User: How does an antibody grip a surface where greasy strand residues sit beside loops bearing hydroxyls and positive charges? My target is a helix-turn-helix domain-containing protein from Campylobacter, and my binder is an antibody Fv.

Target: MNENYLETKDFLSEKYKKMTLSKEEFAEVLGVSSGTIDNLRRKGKIQSIEVSRYVLFSIEEIAKVVSGVKSLMRFNHTNY

Starting Fv: VH: EVQLVQSGAEVKKPGESLKISCKGSGYTFTSYSIGWVRQMPGKGLEWMGLIAPASSYTEYSPSFQGQVTISADKSITTAYLQWSSLKASDTAMYYCARLPSLLDPEGLSWGQGTLVTVSS VL: DIVMTQTPLSSPVTLGQPASISCRSSQSLVLSNGATGLSWLQQRPGQPPRLLIYEVSNRASGVPDRFSGSGAGTDFTLKISRVEAEDVGVYYCMQDRDHPRTFGGGTKVEIK

Here is the predicted structure of the unmutated complex.
Amino acid sequence: MNENYLETKDFLSEKYKKMTLSKEEFAEVLGVSSGTIDNLRRKGKIQSIEVSRYVLFSIEEIAKVVSGVKSLMRFNHTNY
Amino acid sequence: EVQLVQSGAEVKKPGESLKISCKGSGYTFTSYSIGWVRQMPGKGLEWMGLIAPASSYTEYSPSFQGQVTISADKSITTAYLQWSSLKASDTAMYYCARLPSLLDPEGLSWGQGTLVTVSS
Amino acid sequence: DIVMTQTPLSSPVTLGQPASISCRSSQSLVLSNGATGLSWLQQRPGQPPRLLIYEVSNRASGVPDRFSGSGAGTDFTLKISRVEAEDVGVYYCMQDRDHPRTFGGGTKVEIK
């Protein structure tokens, strides 16, 4: 894992104080709607943990997506 | 038919280990989480935690974190609840429950219970 | 943790008369998909719990229509329109909105 991934992972872990985030929290991290998260799940772009009536996302998966968005993926072109 | 069949009643002494089981059948085991619930004699229901077997993800209620271990074996569609060192205060009825899913909000089903008695 | 407060503690009822059980949550039980994570359970003497009502007002399969649920947000009610002998037991509300799941304290329904 690269340095950007590790920094993002540490930041998220410190900010949220837990190892998994809700869909709403993940949407907040990316600056997108919860529906966008659902679309990414459906397309297999992000891995989720299905827990009864909700889904969670590991800090590791979020950090991977966030570090990929900054360097490889195009979710929001207005910043770069 | 959805069934959750739990292992039989246990009589144990303080300090002994114990692992009880909950075997699911009649449904796709990895599509639902399994929860564990304690009911002390004459008392209400207490949430202990769950496992999502597909990912092996577990959650524990704060009162039970570090006190028990929840696990599952997908190959035999079985969830487990275990103690490394039982206390007299662990005497209770223990239920497993198949929890609702995103696609099946009516999906809650209960095992028959396992009575655990811990006494000197 | 979401606290579930259930009243009354005991509900002695004349056979054939209605019973009403209240459940209040310390936080909203609305999930991100708009559904409300509130269930009602029945536990007959010596038996495991049984799902009666899911998502506030939907009867589970095989549950008689004398059972009904209502409410929104944080205030919920289970009603039994005409109590029968087989309805004796303890009733629990349960939330599955948040970790950890939590139960109400239970309401014992009995025939007087």
């Amino acid at each position: 894992m690269n340095e950007n991934y590790l920094e993002t992972k540490d930041f998220l872990s410190e900010k949220y104080k837990k190892m998994t985030l809700s869909k709403e929290e993940f949407a907040e991290v990316l600056g997108v709607s919860s529906g966008t998260i659902d679309n990414l799940r459906r397309k297999g772009k992000i891995q989720s943990i299905e827990v009864s009536r909700y889904v969670l996302f590991s800090i590791e998966e979020i950090a991977k997506v966030v570090s990929g968005v900054k360097s490889l993926m195009r979710f929001n072109h207005t910043n770069y | 038919e959805v069934q959750l069949v739990q292992s039989g009643a246990e009589v144990k002494k303080p300090g002994e280990s114990l692992k009880i089981s909950c075997k699911g059948s009649g449904y796709t085991f990895t599509s639902y989480s399994i929860g564990w619930v304690r009911q002390m004699p004459g008392k209400g229901l207490e949430w202990m935690g769950l496992i999502a077997p597909a990912s092996s993800y577990t959650e524990y209620s704060p009162s039970f974190q570090g006190q028990v271990t929840i696990s599952a074996d997908k190959s035999i569609t079985t969830a487990y609840l275990q103690w490394s060192s039982l206390k007299a205060s662990d005497t209770a009825m223990y239920y497993c429950a198949r929890l609702p899913s995103l696609l099946d909000p009516e999906g809650l089903s209960w095992g028959q219970g396992t009575l655990v008695t811990v006494s000197s | 943790d979401i606290v579930m407060t259930q009243t009354p503690l005991s509900s002695p009822v004349t056979l054939g008369q209605p019973a009403s059980i209240s459940c209040r949550s310390s936080q909203s039980l609305v999930l991100s998909n708009g559904a409300t994570g509130l269930s009602w359970l029945q536990q007959r003497p010596g038996q495991p719990p049984r799902l009666l009502i899911y998502e506030v007002s939907n009867r589970a399969s095989g549950v008689p229509d004398r059972f009904s649920g209502s409410g929104a947000g944080t205030d919920f009610t289970l009603k039994i329109s005409r109590v029968e002998a087989e309805d004796v037991g303890v009733y629990y509300c349960m939330q599955d909105r948040d970790h950890p799941r939590t139960f109400g304290g239970g309401t014992k329904v009995e025939i007087k």

Expert: It has to cover the nonpolar side chains while finding partners for the polar groups it buries. All structures and binding effects here are computed predictions, not experimental findings. H: and L: mark the binder's heavy and light chains, unprefixed residues are the target's, and numbering is sequential along each chain.

At the start, H:Y57 lies against T20, I49, V51 and L56, and H:L50 meets V51. The CDR-H3 backbone hydrogen-bonds to S52, while L:E55 and L:D96 form salt bridges with R53. H:E59 and L:R101 hydrogen-bond to Y54, and L:S32 to E24.

User: Could you help me understand how H:P100S/H:L102N/L:H99R/L:R101I affects recognition?

Expert: Predicted recognition improves, making this candidate the running best. H:S100 keeps proline's backbone hydrogen bond to S52 and adds one from its side chain. H:N102 trades a backbone bond with S52 for bonds to R53's backbone and side chain. Where histidine only grazed Y54, L:R99 rests on Y54 and L56 and hydrogen-bonds to T20, although it nears the positive K18. L:I101 gives up arginine's bond to Y54. The new polar contacts plausibly outweigh the losses, but no swap is isolated.

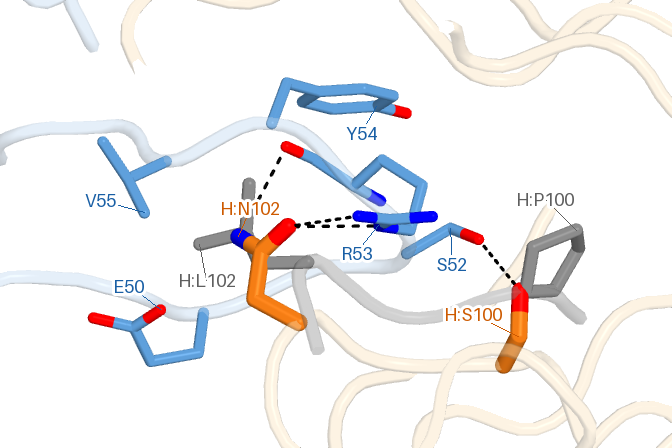
H:L102N and H:P100S near E50, S52, R53 and Y54, with old side chains gray, new ones orange and target residues blue. Throughout, dashed lines are the polar contacts of just the one model drawn; the text goes by what most predictions agree on, which may be fewer bonds.

User: What's the verdict on H:Y57N/L:S32A/L:D96N?

Expert: Unfavourable, with far weaker predicted binding. No reliable pose emerges, so I can reason only from the old contacts. Asparagine probably cannot cover the nonpolar patch under H:Y57, and alanine lacks the hydroxyl of L:S32, which now bonds to K23. L:D96, now hydrogen-bonded to S52 and lying against R53, loses its charge.

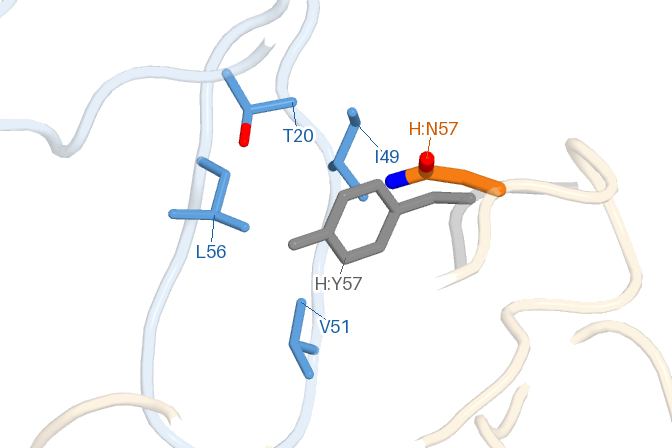
H:Y57N overlaid on the earlier pose, with T20, I49, V51 and L56.

User: Classify L:N33D as affinity-enhancing, affinity-reducing or neutral.

Expert: Neutral in the prediction, so it isn't kept. Asparagine only brushes R53, and aspartate makes no lasting contact. Elsewhere, L:D96 gains a salt bridge with R53, while the H:N102 bond to R53's side chain and the L:S32 bond to K23 disappear. These changes may offset each other.

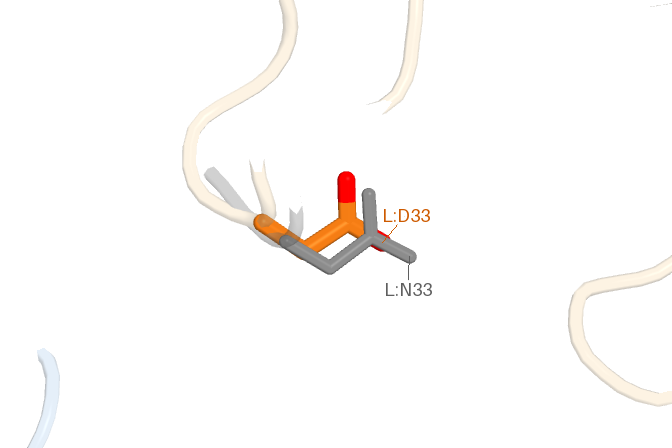
L:N33D, with the old binder overlaid on the new pose and no target residue close enough to draw.

User: So if I introduce H:A52N/H:E59V/H:S101W/L:S32Y, does binding go down?

Expert: Yes, predicted binding drops sharply, leaving no dependable pose. The swaps replace H:E59 and L:S32, the hydrogen-bond partners of Y54 and K23. They also add bulk where H:A52 skims E50 and H:S101 skims S52 and R53. Lost bonds or crowding could be responsible.

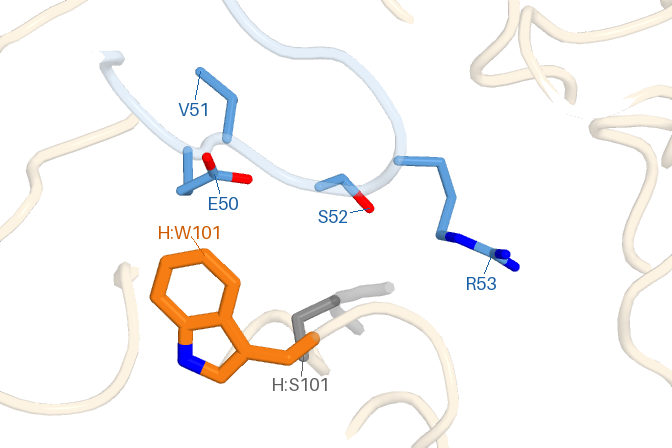
H:S101W overlaid on the earlier pose, with E50, V51, S52 and R53.

User: I wonder what H:S55T/H:E59A/H:N102F/L:E55D does to recognition.

Expert: Modelled recognition suffers. H:A59 loses the bond to Y54, H:F102 exchanges asparagine's R53 contacts for a backbone bond with S52, and H:S100 loses its backbone bond to S52. H:T55 still just touches I49, and L:D55 keeps the R53 salt bridge, so the lost hydrogen bonds seem the likelier cause.

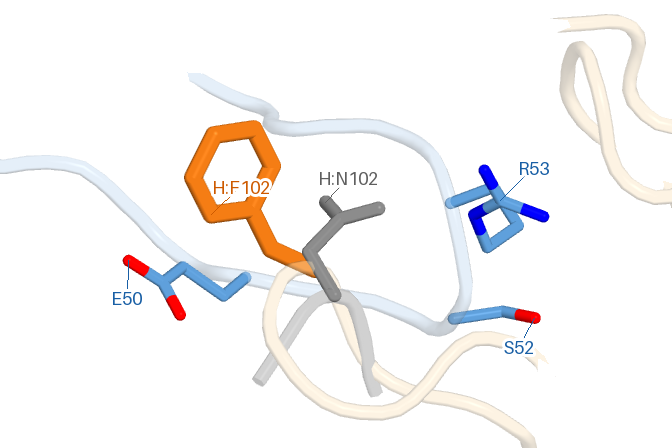
H:N102F with E50, S52 and R53.

User: What's the verdict on H:N102L/H:L103S/L:R99F?

Expert: Unfavourable, with weaker computed binding. H:L102 lies against E50 and R53 without asparagine's hydrogen bonds. L:F99 contacts V51 and Y54 but loses arginine's hold on T20 and L56. Neither residue at H:103 makes steady contact. Gains elsewhere, including an L:D96 salt bridge with R53, apparently fail to compensate.

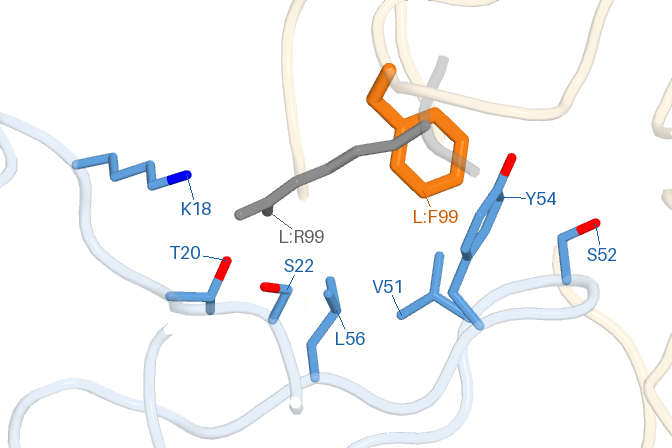
L:R99F with K18, T20, V51, Y54 and L56.

User: How would you classify the effect of H:L50P/L:G37A/L:R97I on affinity?

Expert: Affinity-enhancing, as predicted, and this becomes the running best. H:P50 keeps leucine's contact with V51, L:A37 puts a methyl against R53 where glycine had no steady contact, and L:I97 grazes Y54 as arginine did. Elsewhere, H:S33 gains a hydrogen bond to E50's backbone and H:E59 and L:I101 settle against Y54, though H:S100 loses its backbone bond to S52. This suggests a closer overall fit, with the credit unassigned among the swaps.

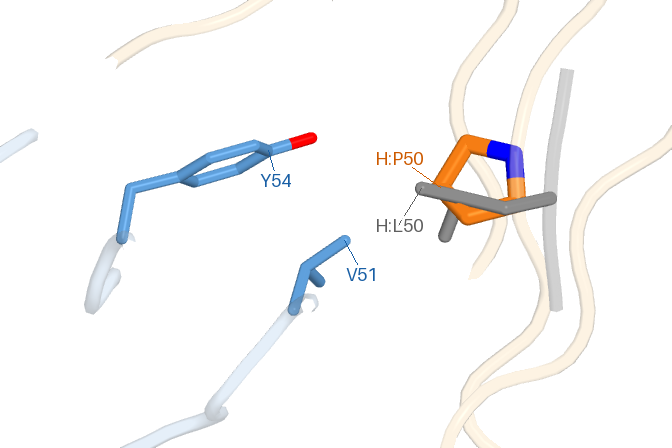
H:L50P with V51 and Y54.

User: If I introduce L:D98V, does binding go down?

Expert: Yes, it is predicted to fall steeply, with no trustworthy pose. The aspartate only brushes Y54, so its target contacts don't explain the loss. It might support the shape of CDR-L3, but that is conjecture.

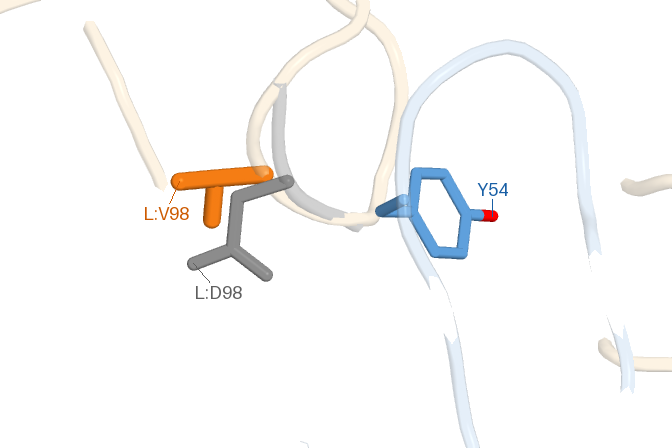
L:D98V overlaid on the earlier pose, with Y54.

User: Help me understand the effect of H:N102W/L:S32K/L:E55Y on recognition.

Expert: Predicted recognition suffers badly, and the complex has no settled arrangement. The swaps remove two partners of R53, the H:N102 amide and the L:E55 carboxylate, in favour of bulky rings. Lysine also replaces the serine bonded to K23, which could bring like charges together.

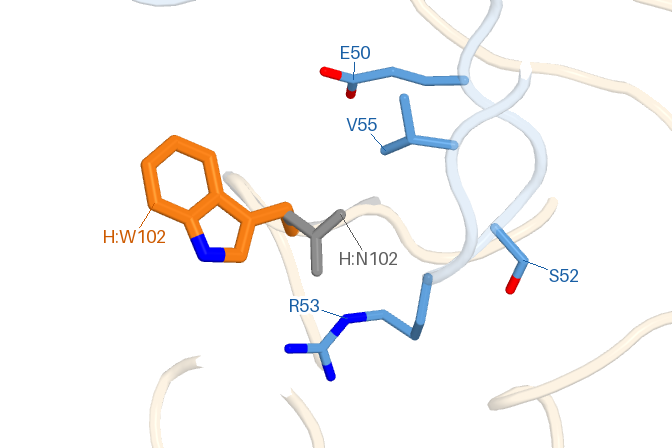
H:N102W overlaid on the earlier pose, with E50, S52, R53 and V55.

User: And the verdict on H:S100R/H:N102F/L:D98L/L:R99L?

Expert: Unfavourable, with much weaker expected binding and no reliable pose. Nonpolar side chains cannot reproduce the bonds from H:N102 to R53 or from L:R99 to T20. H:R100 adds bulk and positive charge where serine skimmed S52 and R53. Losing L:D98, already costly with valine, may contribute too.

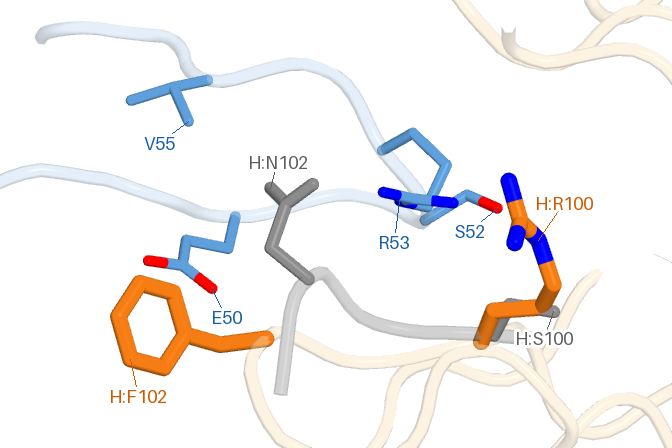
H:N102F and H:S100R overlaid on the earlier pose, with E50, S52, R53 and V55.

User: Is L:S32G affinity-enhancing, affinity-reducing or neutral?

Expert: Strongly affinity-reducing in the prediction, with the pose left uncertain. Glycine removes the hydroxyl that bonds to K23 and may also loosen CDR-L1. The L:N33D candidate loses that bond at no net cost, so the bond alone may not account for this.

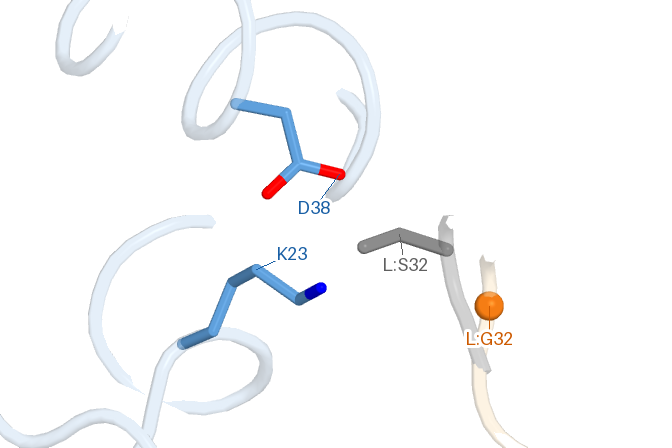
L:S32G with K23 and D38.

User: So with H:N102W/L:E55Q/L:R99I, does binding go down?

Expert: Yes, modelled binding drops a long way, and no clear pose remains. Glutamine is about the size of L:E55 but cannot form its salt bridge with R53. Tryptophan replaces the amide bonded to that same arginine, and isoleucine cannot make L:R99's bonds to T20. Their separate costs are unknown.

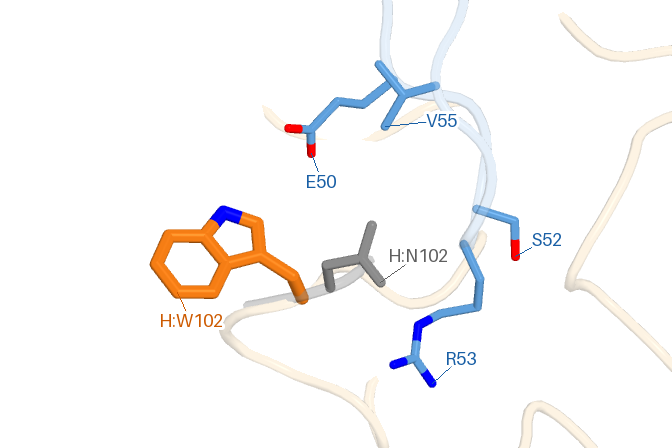
H:N102W placed on the earlier pose beside E50, S52, R53 and V55.

User: I wonder how H:S33R/H:Y57A/L:A35D changes recognition.

Expert: Computed recognition suffers greatly, without a dependable pose. Arginine may be too large where H:S33 bonds to E50's backbone. H:Y57A removes the ring covering I49, V51 and L56, along with the hydrogen bond it now makes to T20. L:A35 only grazes R53, and what aspartate does there is unclear.

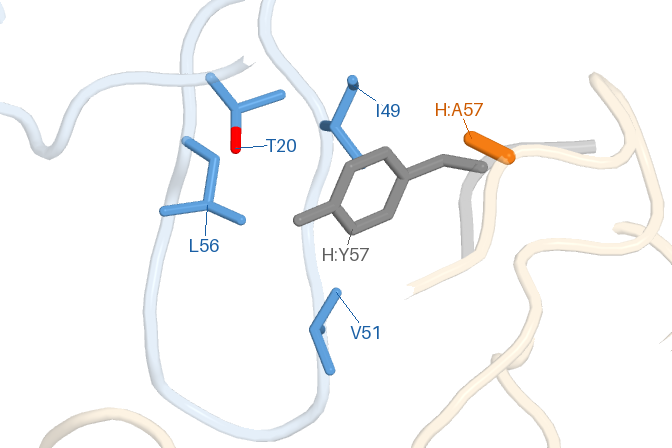
H:Y57A overlaid on the earlier pose, with T20, I49, V51 and L56.

User: What's the verdict on L:R99L alone?

Expert: Unfavourable, with weaker predicted binding. Leucine lies against V51 and Y54 but gives up the T20 bonds and the L56 contact. H:Y57 also loses its bond to T20, and H:E59 its hold on Y54, while L:D98 gains contact with Y54. Arginine seems to support a polar network that nonpolar packing cannot replace.

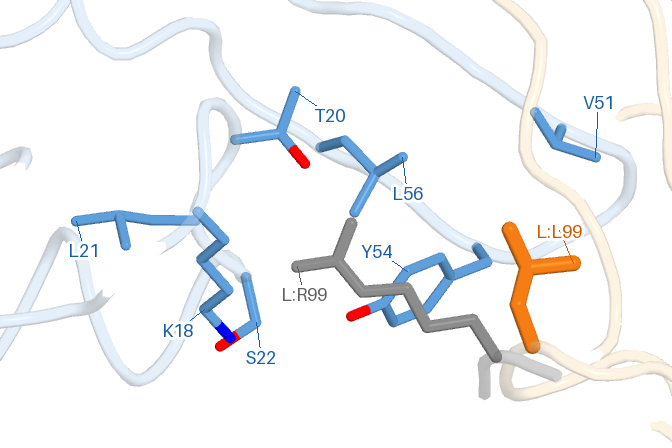
L:R99L with K18, T20, V51, Y54 and L56.

User: Classify H:S55L by its effect on affinity.

Expert: Neutral, as modelled, so the running best stands. Leucine rests on I49, which serine only brushed, but H:E59 no longer packs against Y54. The added nonpolar contact brings no evident net gain.

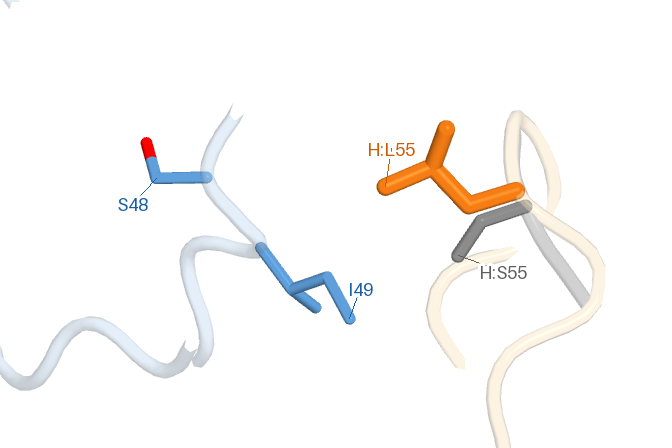
H:S55L with S48 and I49.

User: If I introduce L:D96H, does binding go down?

Expert: Yes, predicted binding falls heavily, and the binder cannot be placed reliably. Aspartate hydrogen-bonds to S52 and fits against S52 and R53. A larger, mostly neutral ring probably suits that space beside a positive charge less well.

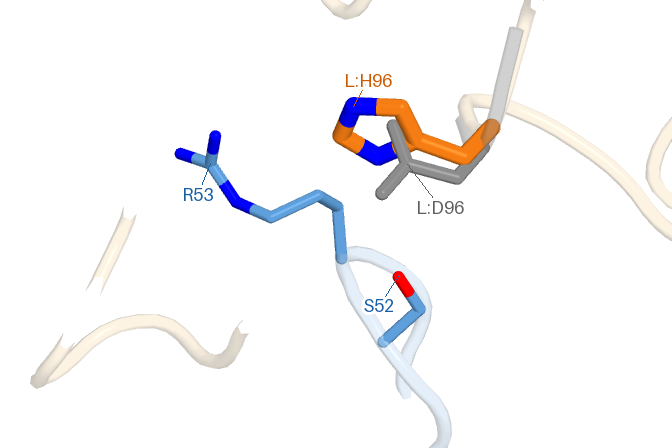
L:D96H overlaid on the earlier pose, with S52 and R53.

User: Could you explain what L:R99E does to recognition?

Expert: Recognition is predicted to suffer severely, with no convincing pose. Nearby K18 might seem to invite an acid, but glutamate is shorter and cannot donate hydrogen bonds as arginine does. The bonds to T20 and the packing on Y54 and L56 apparently matter more than relieving that repulsion.

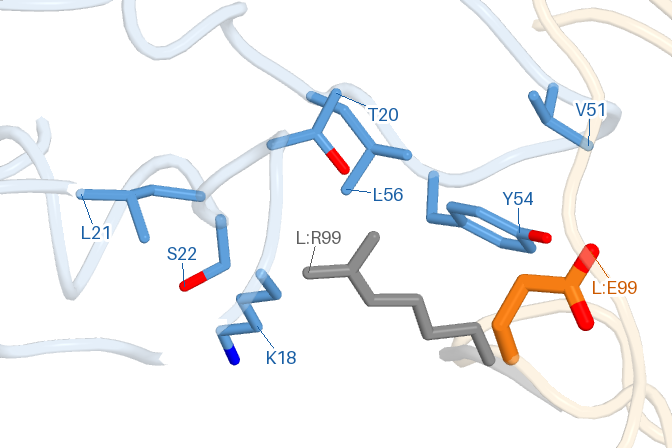
L:R99E overlaid on the earlier pose, with K18, T20, Y54 and L56.

User: What's the verdict on H:L103S alone?

Expert: Favourable: predicted binding improves, and this becomes the running best. Neither side chain touches the target steadily, so direct contacts don't explain the gain, though serine may alter how CDR-H3 sits. The same swap appears in the weaker H:N102L/H:L103S/L:R99F candidate, which suggests that companion swaps can mask a useful one.

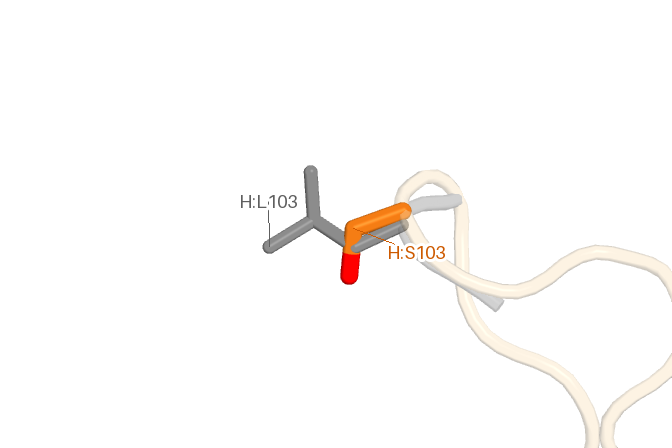
H:L103S, with no target residue close enough to draw.

User: Which design is best overall, and what does this target want?

Expert: The H:L103S candidate is best, with far better predicted binding than the start and a confidently modelled interface. It carries H:L50P/H:P100S/H:L102N/H:L103S and L:G37A/L:R97I/L:H99R/L:R101I.

Final Fv: VH: EVQLVQSGAEVKKPGESLKISCKGSGYTFTSYSIGWVRQMPGKGLEWMGPIAPASSYTEYSPSFQGQVTISADKSITTAYLQWSSLKASDTAMYYCARLSSNSDPEGLSWGQGTLVTVSS VL: DIVMTQTPLSSPVTLGQPASISCRSSQSLVLSNGATALSWLQQRPGQPPRLLIYEVSNRASGVPDRFSGSGAGTDFTLKISRVEAEDVGVYYCMQDIDRPITFGGGTKVEIK

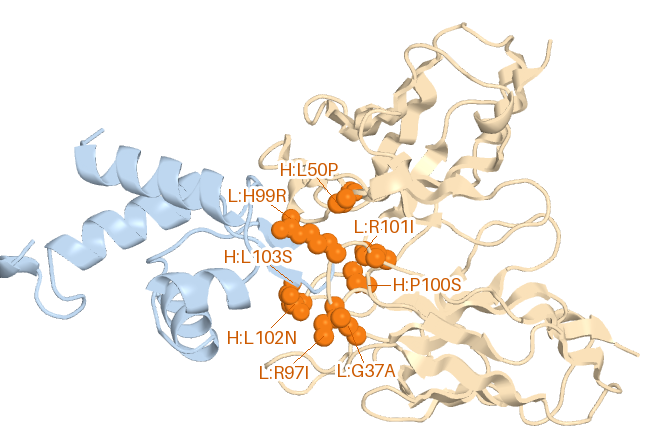
The whole final complex, with the target pale blue, the binder pale orange and side chains that differ from the start as orange spheres.

The predictions favour compact polar partners around S52 and R53: an acid at L:E55 for the salt bridge, aspartate at L:D96, and an amide at H:N102, which also bonds to E50 in the final design. H:L99, L:L31 and L:A37 supply nonpolar packing there. They favour an aromatic ring at H:Y57 over I49, V51 and L56, with H:P50 against V51, and arginine at L:R99 to reach T20 while lying on Y54 and L56. H:E59 and L:I101 also hold Y54, while small hydroxyl side chains at L:S32 and H:S33 meet K23 and E50's backbone.

Single swaps argue for serine at H:103 and against glycine at L:32, histidine at L:96, valine at L:98, and leucine or glutamate at L:99. Shrinking H:Y57, making H:E59 or H:N102 hydrophobic, and neutralising L:E55 also look unfavourable, though that evidence comes only from combined swaps. Overall, the predictions favour covering the nonpolar patch without trading away the hydrogen bonds around it.